User: A tyrosine sits on one of this target's helices, with alanine and phenylalanine on the next turns. How does an antibody Fv fit there? The target is a putative PIN-family toxin component from bacteria.

Target: MKKKLKKQGNSKIVKVVIDTNVLVSGLLTPNGNSAKIISLLLNEKIKILYDNRILEEYKEVLSRDRFGFNYEYIDALIEFIKQDGIFILAEPIADRIKDENDKKFLEVARSGDAKYLITGNKAHFPEEKIIVNPTGFLESL

Starting Fv: VH: QVQLVQSGAEVKKPGSSVKVSCKASGYTFTRYSINWVRQAPGQGLEWMGRVDLKDGKTDYAEKFKKRVTITADKSTSTAYMELSSLRSEDTAVYYCARENKFLKELRYWGQGTLVTVSS VL: EIVLTQSPDFQSVTPKEKVTITCSANSAVNFNYWYQQKPDQSPKLWVHGLFLLFSGVPSRFSGSGSGTDFTLTINSLEAEDAATYYCHHAGNSPATFGGGTKVEIK

The two are predicted to dock like this:
């Protein structure tokens, strides 16, 4: 039986919000840090928080012809997220952020009490401890 | 950690049956299918069948359909593969493997069980 | 039933050289996986059929292909890569494996 600290840390799967650019980077660069995060997700080591706006962005961006991703793989990834992830009814935020399209990730992260929002573009978000890049997330494990 | 632990090696005579067990731990047993795959000495991997642990539905390769029965005991989180009417060509290592969701890849494998059929 | 045909059956390759393994299906498959198996060990899921490598798989491995034809490549063979590699399709019943490709160090 492990120590008392293990019970606190190991009984709860880390909840994250994943910016679309992390999924794109992970699929383009199989050995990169973003790819390792996708692997953690597909192996059920982390839980993804989402809402319909995030899923629609994932579908739209990952399906762009210039990436050349296999359409059926993208559909399977989206269905996995829907089945294994946690749907959040997100509340609007008043924060001004550089790209208004990125608000949905922060809204879901705050409303769902995510431990991290993982993004390749930290500068697009307010300075908060939960906002990490892929390298920072992996180092937190 | 997901772990699949199989029963030990067996020596059987032609015409008899063998029942190999596969004890699962580290995940919710009823949410995933267990597959059985065998490998004769020096040969490739051969899929035998699977059981969906949620509803007990089985699906068998045509080659084994008349001789294989795959079952599970939810209370012990254990899957079983029984192969009847054994022949010498059934000598093989028998693996259990768990499917992952949606992609159905066989991510987690048992250690294998050698079954030797000889007179 | 999906039939997977691997080629070649066997390769003996000088260290640091490229290894190419092919898998052809008799009809289109959406997903194809590669498993690595070393002697006296269980198979390990090695390459996800859509180029995503699993944790612990060296970057010298890559997968490619779609439809009926898939390729596993080791761009600079290391001694630890000596193993048998299997392609696999699990989407439809029955699930099937290719016949395997044994890779040895020359």
């Amino acid at each position: 039986m492990k120590k008392k600290l293990k019970k606190q840390g190991n009984s709860k799967i880390v909840k994250v919000v994943i910016d679309t650019n992390v999924l794109v980077s992970g699929l383009l660069t199989p050995n990169g840090n973003s790819a390792k995060i996708i692997s953690l997700l597909l192996n059920e080591k982390i839980k993804i928080l989402y809402d319909n706006r995030i899923l629609e962005e994932y579908k739209e961006v990952l399906s762009r012809d210039r990436f050349g991703f296999n359409y059926e793989y993208i559909d399977a990834l989206i269905e996995f997220i829907k089945q294994d992830g946690i749907f959040i009814l997100a509340e609007p935020i008043a924060d001004r952020i550089k790209d208004e399209n990125d608000k949905k990730f922060l809204e879901v992260a705050r409303s769902g009490d995510a431990k991290y929002l993982i993004t390749g573009n930290k500068a697009h978000f307010p300075e908060e401890k939960i906002i990490v890049n892929p390298t920072g997330f992996l180092e937190s494990l | 950690q997901v772990q699949l632990v199989q029963s030990g090696a067996e020596v059987k005579k032609p015409g008899s049956s063998v029942k190999v067990s596969c004890k699962a731990s580290g995940y919710t047993f009823t949410r995933y299918s267990i597959n059985w795959v065998r490998q004769a000495p020096g040969q490739g991997l051969e899929w035998m069948g699977r059981v969906d642990l949620k509803d007990g539905k089985t699906d068998y390769a045509e080659k084994f359909k008349k001789r294989v029965t795959i079952t599970a005991d939810k209370s012990t989180s254990t899957a079983y593969m029984e192969l009847s009417s054994l022949r010498s060509e059934d000598t093989a290592v028998y693996y259990c493997a768990r499917e992952n969701k949606f992609l159905k890849e066989l991510r987690y494998w048992g250690q294998g069980t050698l079954v030797t059929v000889s007179s | 039933e999906i039939v997977l045909t691997q080629s070649p059956d066997f390769q003996s390759v000088t260290p640091k050289e490229k290894v190419t393994i092919t898998c052809s299906a008799n009809s289109a498959v959406n997903f194809n996986y590669w498993y690595q198996q070393k002697p006296d060990q269980s198979p390990k899921l090695w390459v996800h059929g859509l180029f995503l490598l699993f944790s612990g798989v060296p970057s010298r491995f890559s997968g490619s292909g779609s439809g009926t034809d898939f390729t596993l490549t080791i761009n600079s063979l290391e001694a630890e890569d000596a193993a048998t590699y299997y392609c696999h399709h699990a989407g439809n019943s029955p699930a099937t494996f290719g016949g395997g490709t044994k890779v040895e160090i020359k």

Expert: That tyrosine, target Y73, meets heavy L103 and light F31 and L50. Nearby, heavy K101 and F102 rest on target F80. Numbering is sequential along each chain. All structures and binding outcomes here come from computation, not experiment. Each step is compared with the incumbent, the best design so far.

User: What does heavy L103V, in CDR-H3, do?

Expert: The prediction is level, so the incumbent stays. Leucine lies against target Y73, while the shorter valine only grazes A76. That contact seems dispensable for now.

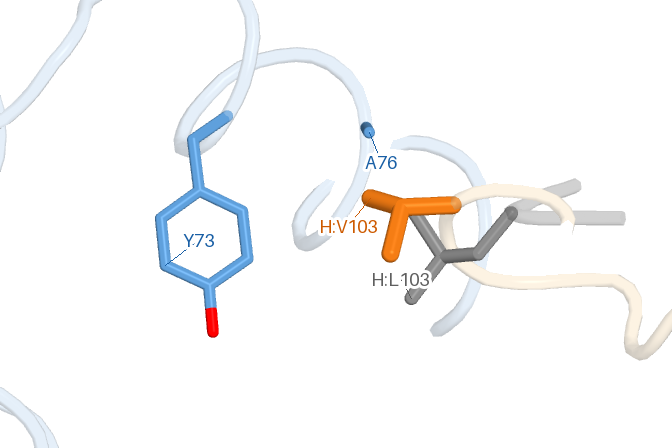
Heavy L103V near target Y73 and A76, with the old side chain gray, the new one orange and target residues blue. Dashes in these pictures mark polar contacts in a single prediction; the discussion ignores those that don't recur across predictions.

User: And light F31V in CDR-L1, with light L53E in CDR-L2?

Expert: A predicted loss, with no reliable pose to interpret. F31 had covered target Y73 and A76, and L53 had brushed N31. Lost nonpolar surface or the added charge could be responsible.

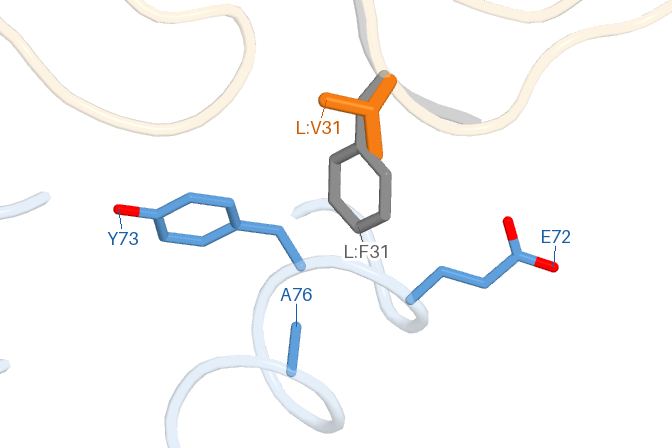
Light F31V, laid onto the earlier pose, with target E72, Y73 and A76.

User: Light F31L alone?

Expert: No predicted change, and it is dropped. Leucine keeps target Y73 but gives up A76, while light L52 leaves target A35. An aromatic ring appears optional here.

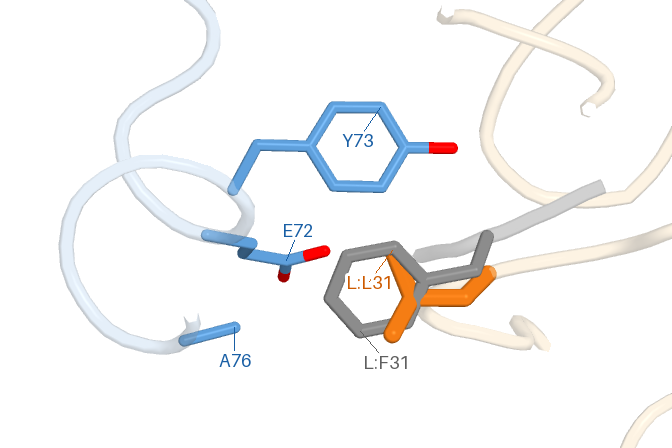
Light F31L beside target E72, Y73 and A76.

User: What about heavy F102V with light N30S?

Expert: This predicted gain becomes the incumbent. Valine trades target F80 for A76 and E79. Serine keeps asparagine's hydrogen bond and packing with target E72, and its backbone bonds to Y73. Heavy L103 gains target A76 and F80, and heavy R107 bonds to target L42's backbone. Smaller side chains may let the loops settle closer, though neither swap can be credited alone.

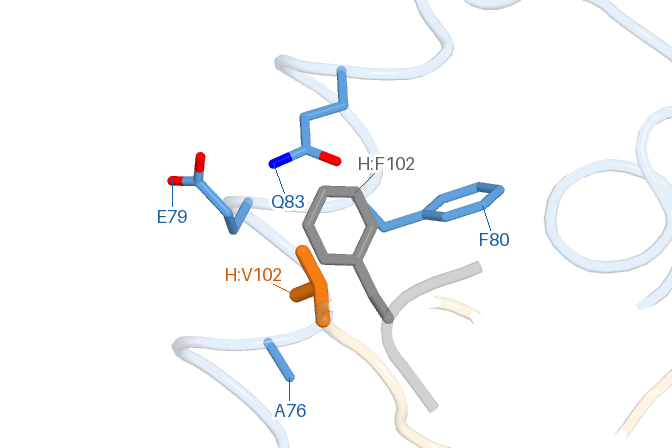
Heavy F102V with target A76, E79, F80 and Q83.

User: Then heavy V102L?

Expert: The prediction holds steady, and valine stays. Leucine leaves target A76 and lies along E79, F80 and Q83, while heavy R31 loses its hydrogen bond to Q83's backbone. The exchanges may cancel.

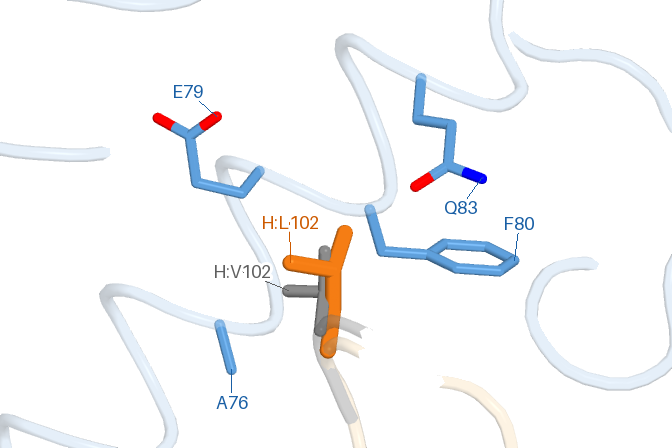
Heavy V102L beside target A76, E79, F80 and Q83.

User: Light N32L, in CDR-L1?

Expert: It is predicted to be neutral and is not kept. Asparagine's backbone bond to target Y73 goes, and leucine finds no lasting partner. Heavy V102 picks up target F80, perhaps compensating.

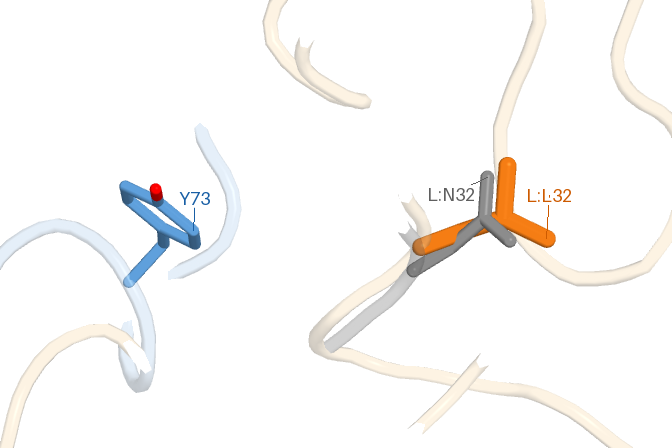
Light N32L near target Y73.

User: How do heavy L103M and light L53Y fare together?

Expert: They are predicted to tie with the incumbent, which remains. The Fv takes a different pose. Methionine just brushes target L42, where leucine covered A76 and F80, and position 53 loses its backbone bond to target S39. These contacts don't explain the tie.

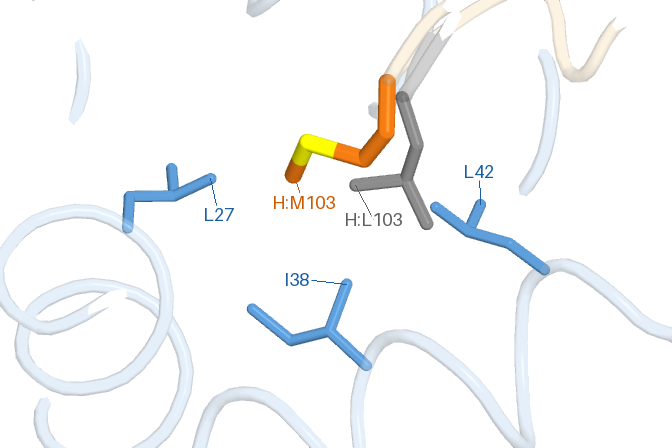
Heavy L103M, the old binder laid onto the new pose, with target L27, I38 and L42.

User: Heavy R107N, in CDR-H3?

Expert: A large predicted gain makes this the incumbent. Arginine hydrogen-bonded to target N43 and L42's backbone, whereas asparagine hardly reaches either. Light N32 also loses its bond to target Y73. However, light framework H48 now packs and hydrogen-bonds with target S39, and heavy N100 meets target F80. The long arginine may have kept these neighbours from seating.

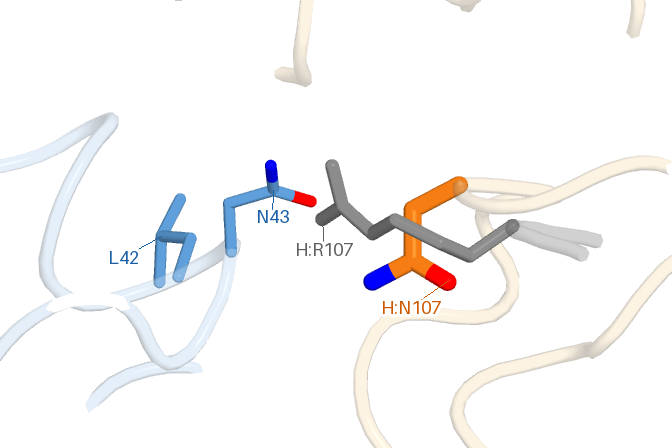
Heavy R107N beside target L42 and N43.

User: What happens with heavy L103Y?

Expert: The predicted result is a draw, so leucine stays. Tyrosine keeps target L42, Y73 and A76, exchanges F80 for L77, and bonds to the backbones of Y73 and L77. Heavy K101 gains target F80 and D84. Burying a hydroxyl costs it its water partners, which may offset the new bonds.

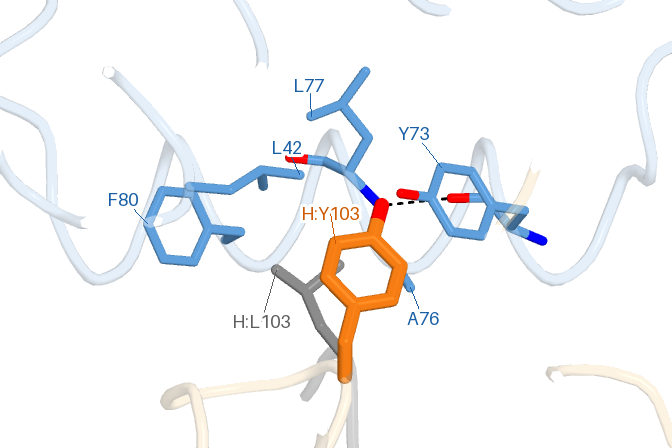
Heavy L103Y among target L42, Y73, A76, L77 and F80.

User: And heavy V102L on this incumbent?

Expert: Again there is no predicted difference, and valine remains. Leucine once more exchanges target A76 for F80 and Q83 while keeping E79. Either aliphatic side chain seems to suit this helix face.

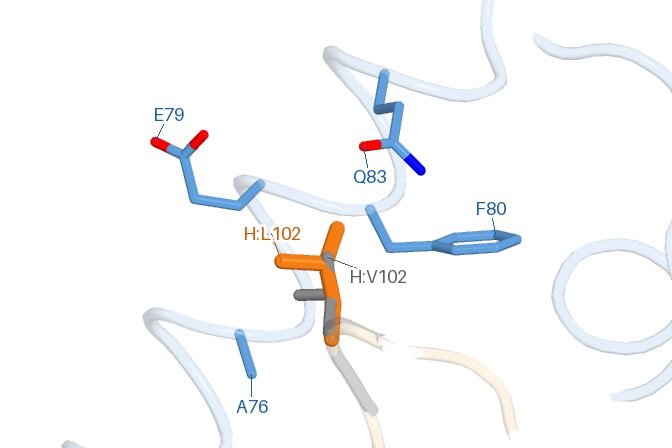
Heavy V102L against target A76, E79, F80 and Q83.

User: Light L50D with light L53H, both in CDR-L2?

Expert: The pair brings a large predicted loss. Leucine 50 lay against target L27 and Y73, but aspartate holds nothing steadily. Histidine still bonds to target P30's backbone, and packs there instead of on N31. The pose shifts, and light H48 leaves target S39 and L42. Charge on a nonpolar patch is a plausible cause, though the swaps aren't separated.

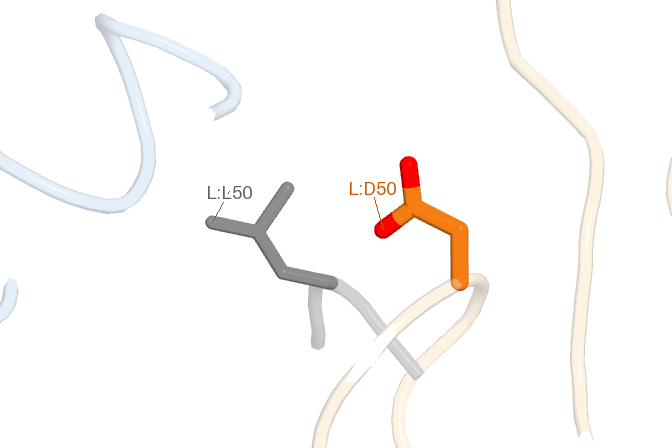
Light L50D, the old binder laid onto the new pose, with no target residue near enough to draw.

User: Heavy N100K with light S30T?

Expert: Together they give a predicted loss. Position 100 moves from target F80 to L42, and heavy L103 loses L42, perhaps displaced by the lysine. Threonine gains a backbone bond to target Y73 but lacks serine's bond to E72. Light H48's packing with target S39 and heavy R31's bond to Q83 also go. Either swap could be responsible.

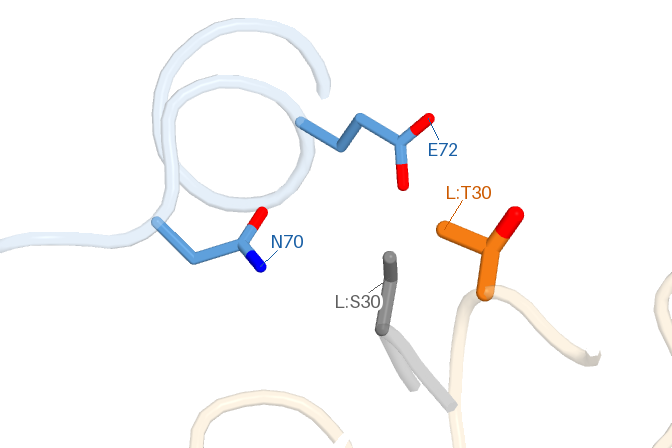
Light S30T near target N70 and E72.

User: Light G49E, in CDR-L2?

Expert: Here the predicted loss is large. Glycine only skims target Y73, while glutamate presses against it and hydrogen-bonds to N70, as does light S30's backbone. But light H48 loses both its bond and its packing with target S39. A bulky, charged side chain probably props the surfaces apart.

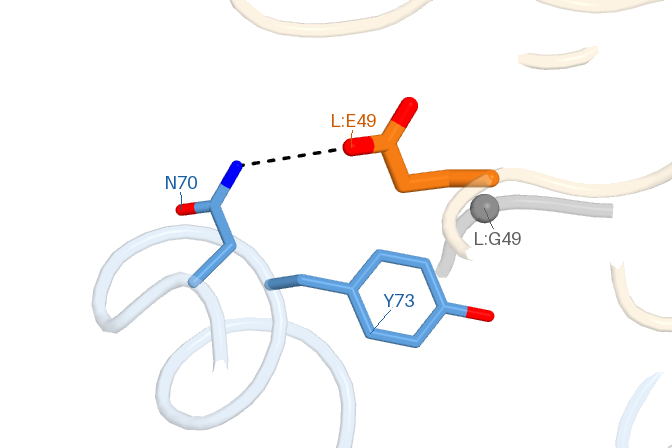
Light G49E beside target N70 and Y73.

User: Light F54I, further along that loop?

Expert: The prediction hardly moves, and phenylalanine stays. Its ring rests on target N43, whereas isoleucine just grazes S39 and N43. That packing seems to contribute little.

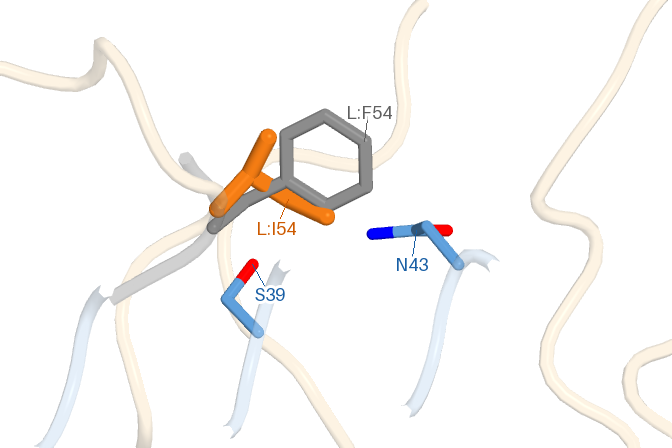
Light F54I near target S39 and N43.

User: What does heavy N107F do?

Expert: It produces a large predicted loss. Phenylalanine packs against target N43, which asparagine only brushed, but light H48 stops packing with target S39 and light L53 leaves target N31. As with arginine, bulk here seems to unseat the light chain.

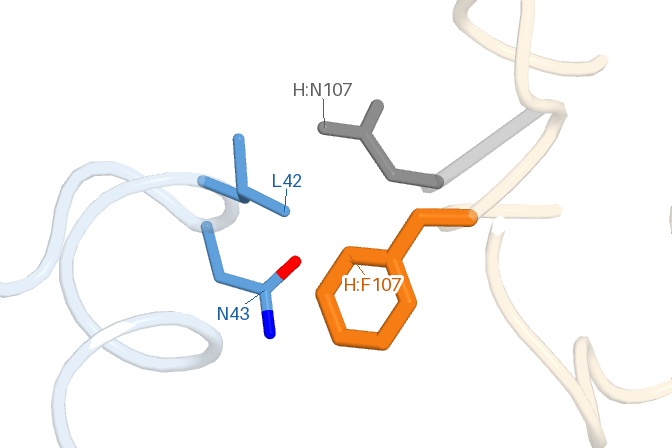
Heavy N107F beside target L42 and N43.

User: Light S30N with light Y33H, both in CDR-L1?

Expert: A large predicted loss results. Asparagine loses serine's bond to target E72, and histidine loses tyrosine's packing with Y73. Heavy N100, heavy L103 and light L52 also leave target F80, L42 and L27, respectively. Asparagine bonded to E72 in the starting design, so the smaller, more polar ring at 33 may matter, but that remains unproven.

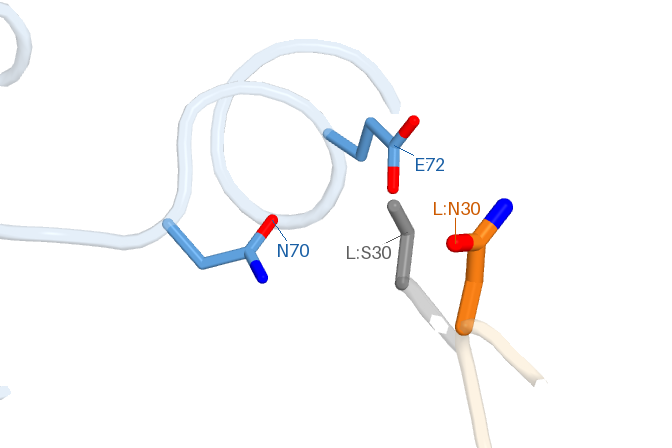
Light S30N near target N70 and E72.

User: And light F51G, in CDR-L2?

Expert: That is a predicted gain, and it becomes the incumbent. Phenylalanine lay against target P30, which glycine scarcely reaches. The contacts don't explain the gain, though glycine may let the loop bend more comfortably.

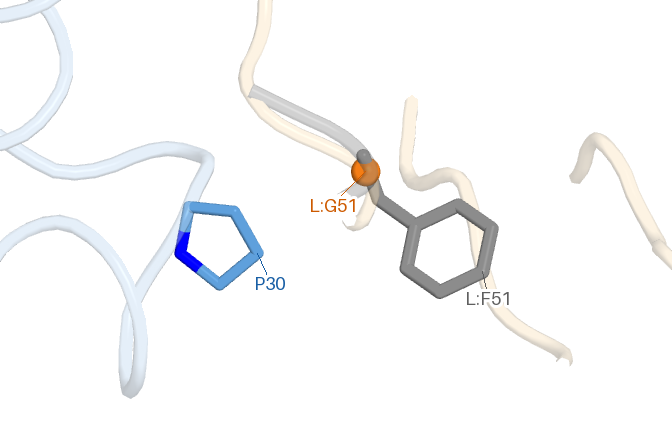
Light F51G beside target P30.

User: Which design comes out best overall?

Expert: This incumbent, carrying heavy F102V and R107N with light N30S and F51G. It is a large predicted gain over the start, and its interface is modelled with confidence.

Final Fv: VH: QVQLVQSGAEVKKPGSSVKVSCKASGYTFTRYSINWVRQAPGQGLEWMGRVDLKDGKTDYAEKFKKRVTITADKSTSTAYMELSSLRSEDTAVYYCARENKVLKELNYWGQGTLVTVSS VL: EIVLTQSPDFQSVTPKEKVTITCSANSAVSFNYWYQQKPDQSPKLWVHGLGLLFSGVPSRFSGSGSGTDFTLTINSLEAEDAATYYCHHAGNSPATFGGGTKVEIK

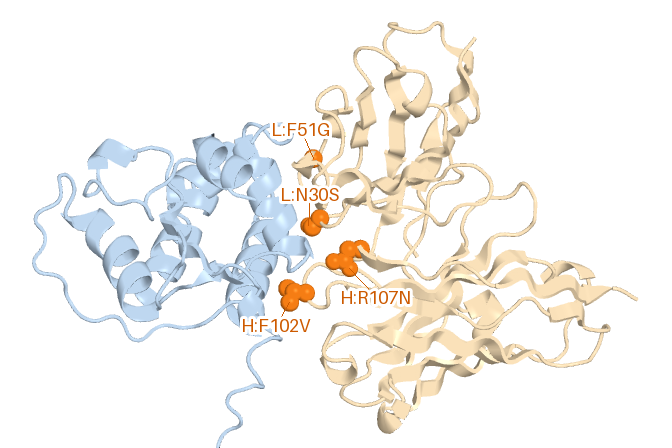
The final complex, with the target pale blue, the binder pale orange and changed side chains as orange spheres.

User: So what does this target want from a binder?

Expert: The predictions favor nonpolar cover for its hydrophobic surface. Light F31 and L50 and heavy L103 surround target Y73, heavy V102 lies on A76, E79 and F80, and light L52 covers L27, P30, A35 and I38. Light 31 and heavy 102 and 103 each tolerate some variation among largely nonpolar side chains.

They also favor well-placed polar partners: light S30 for target N70 and E72, heavy Y32 and R98 for E44, and light H48 for S39, a contact weakened in several predicted losses.

Finally, they favor small residues: asparagine at heavy 107, which bonds to target N43 in the final model, and glycine at light 49 and 51. They disfavor bulk at those positions, acidic side chains near target Y73, and new contacts that come at the cost of a neighbour's fit.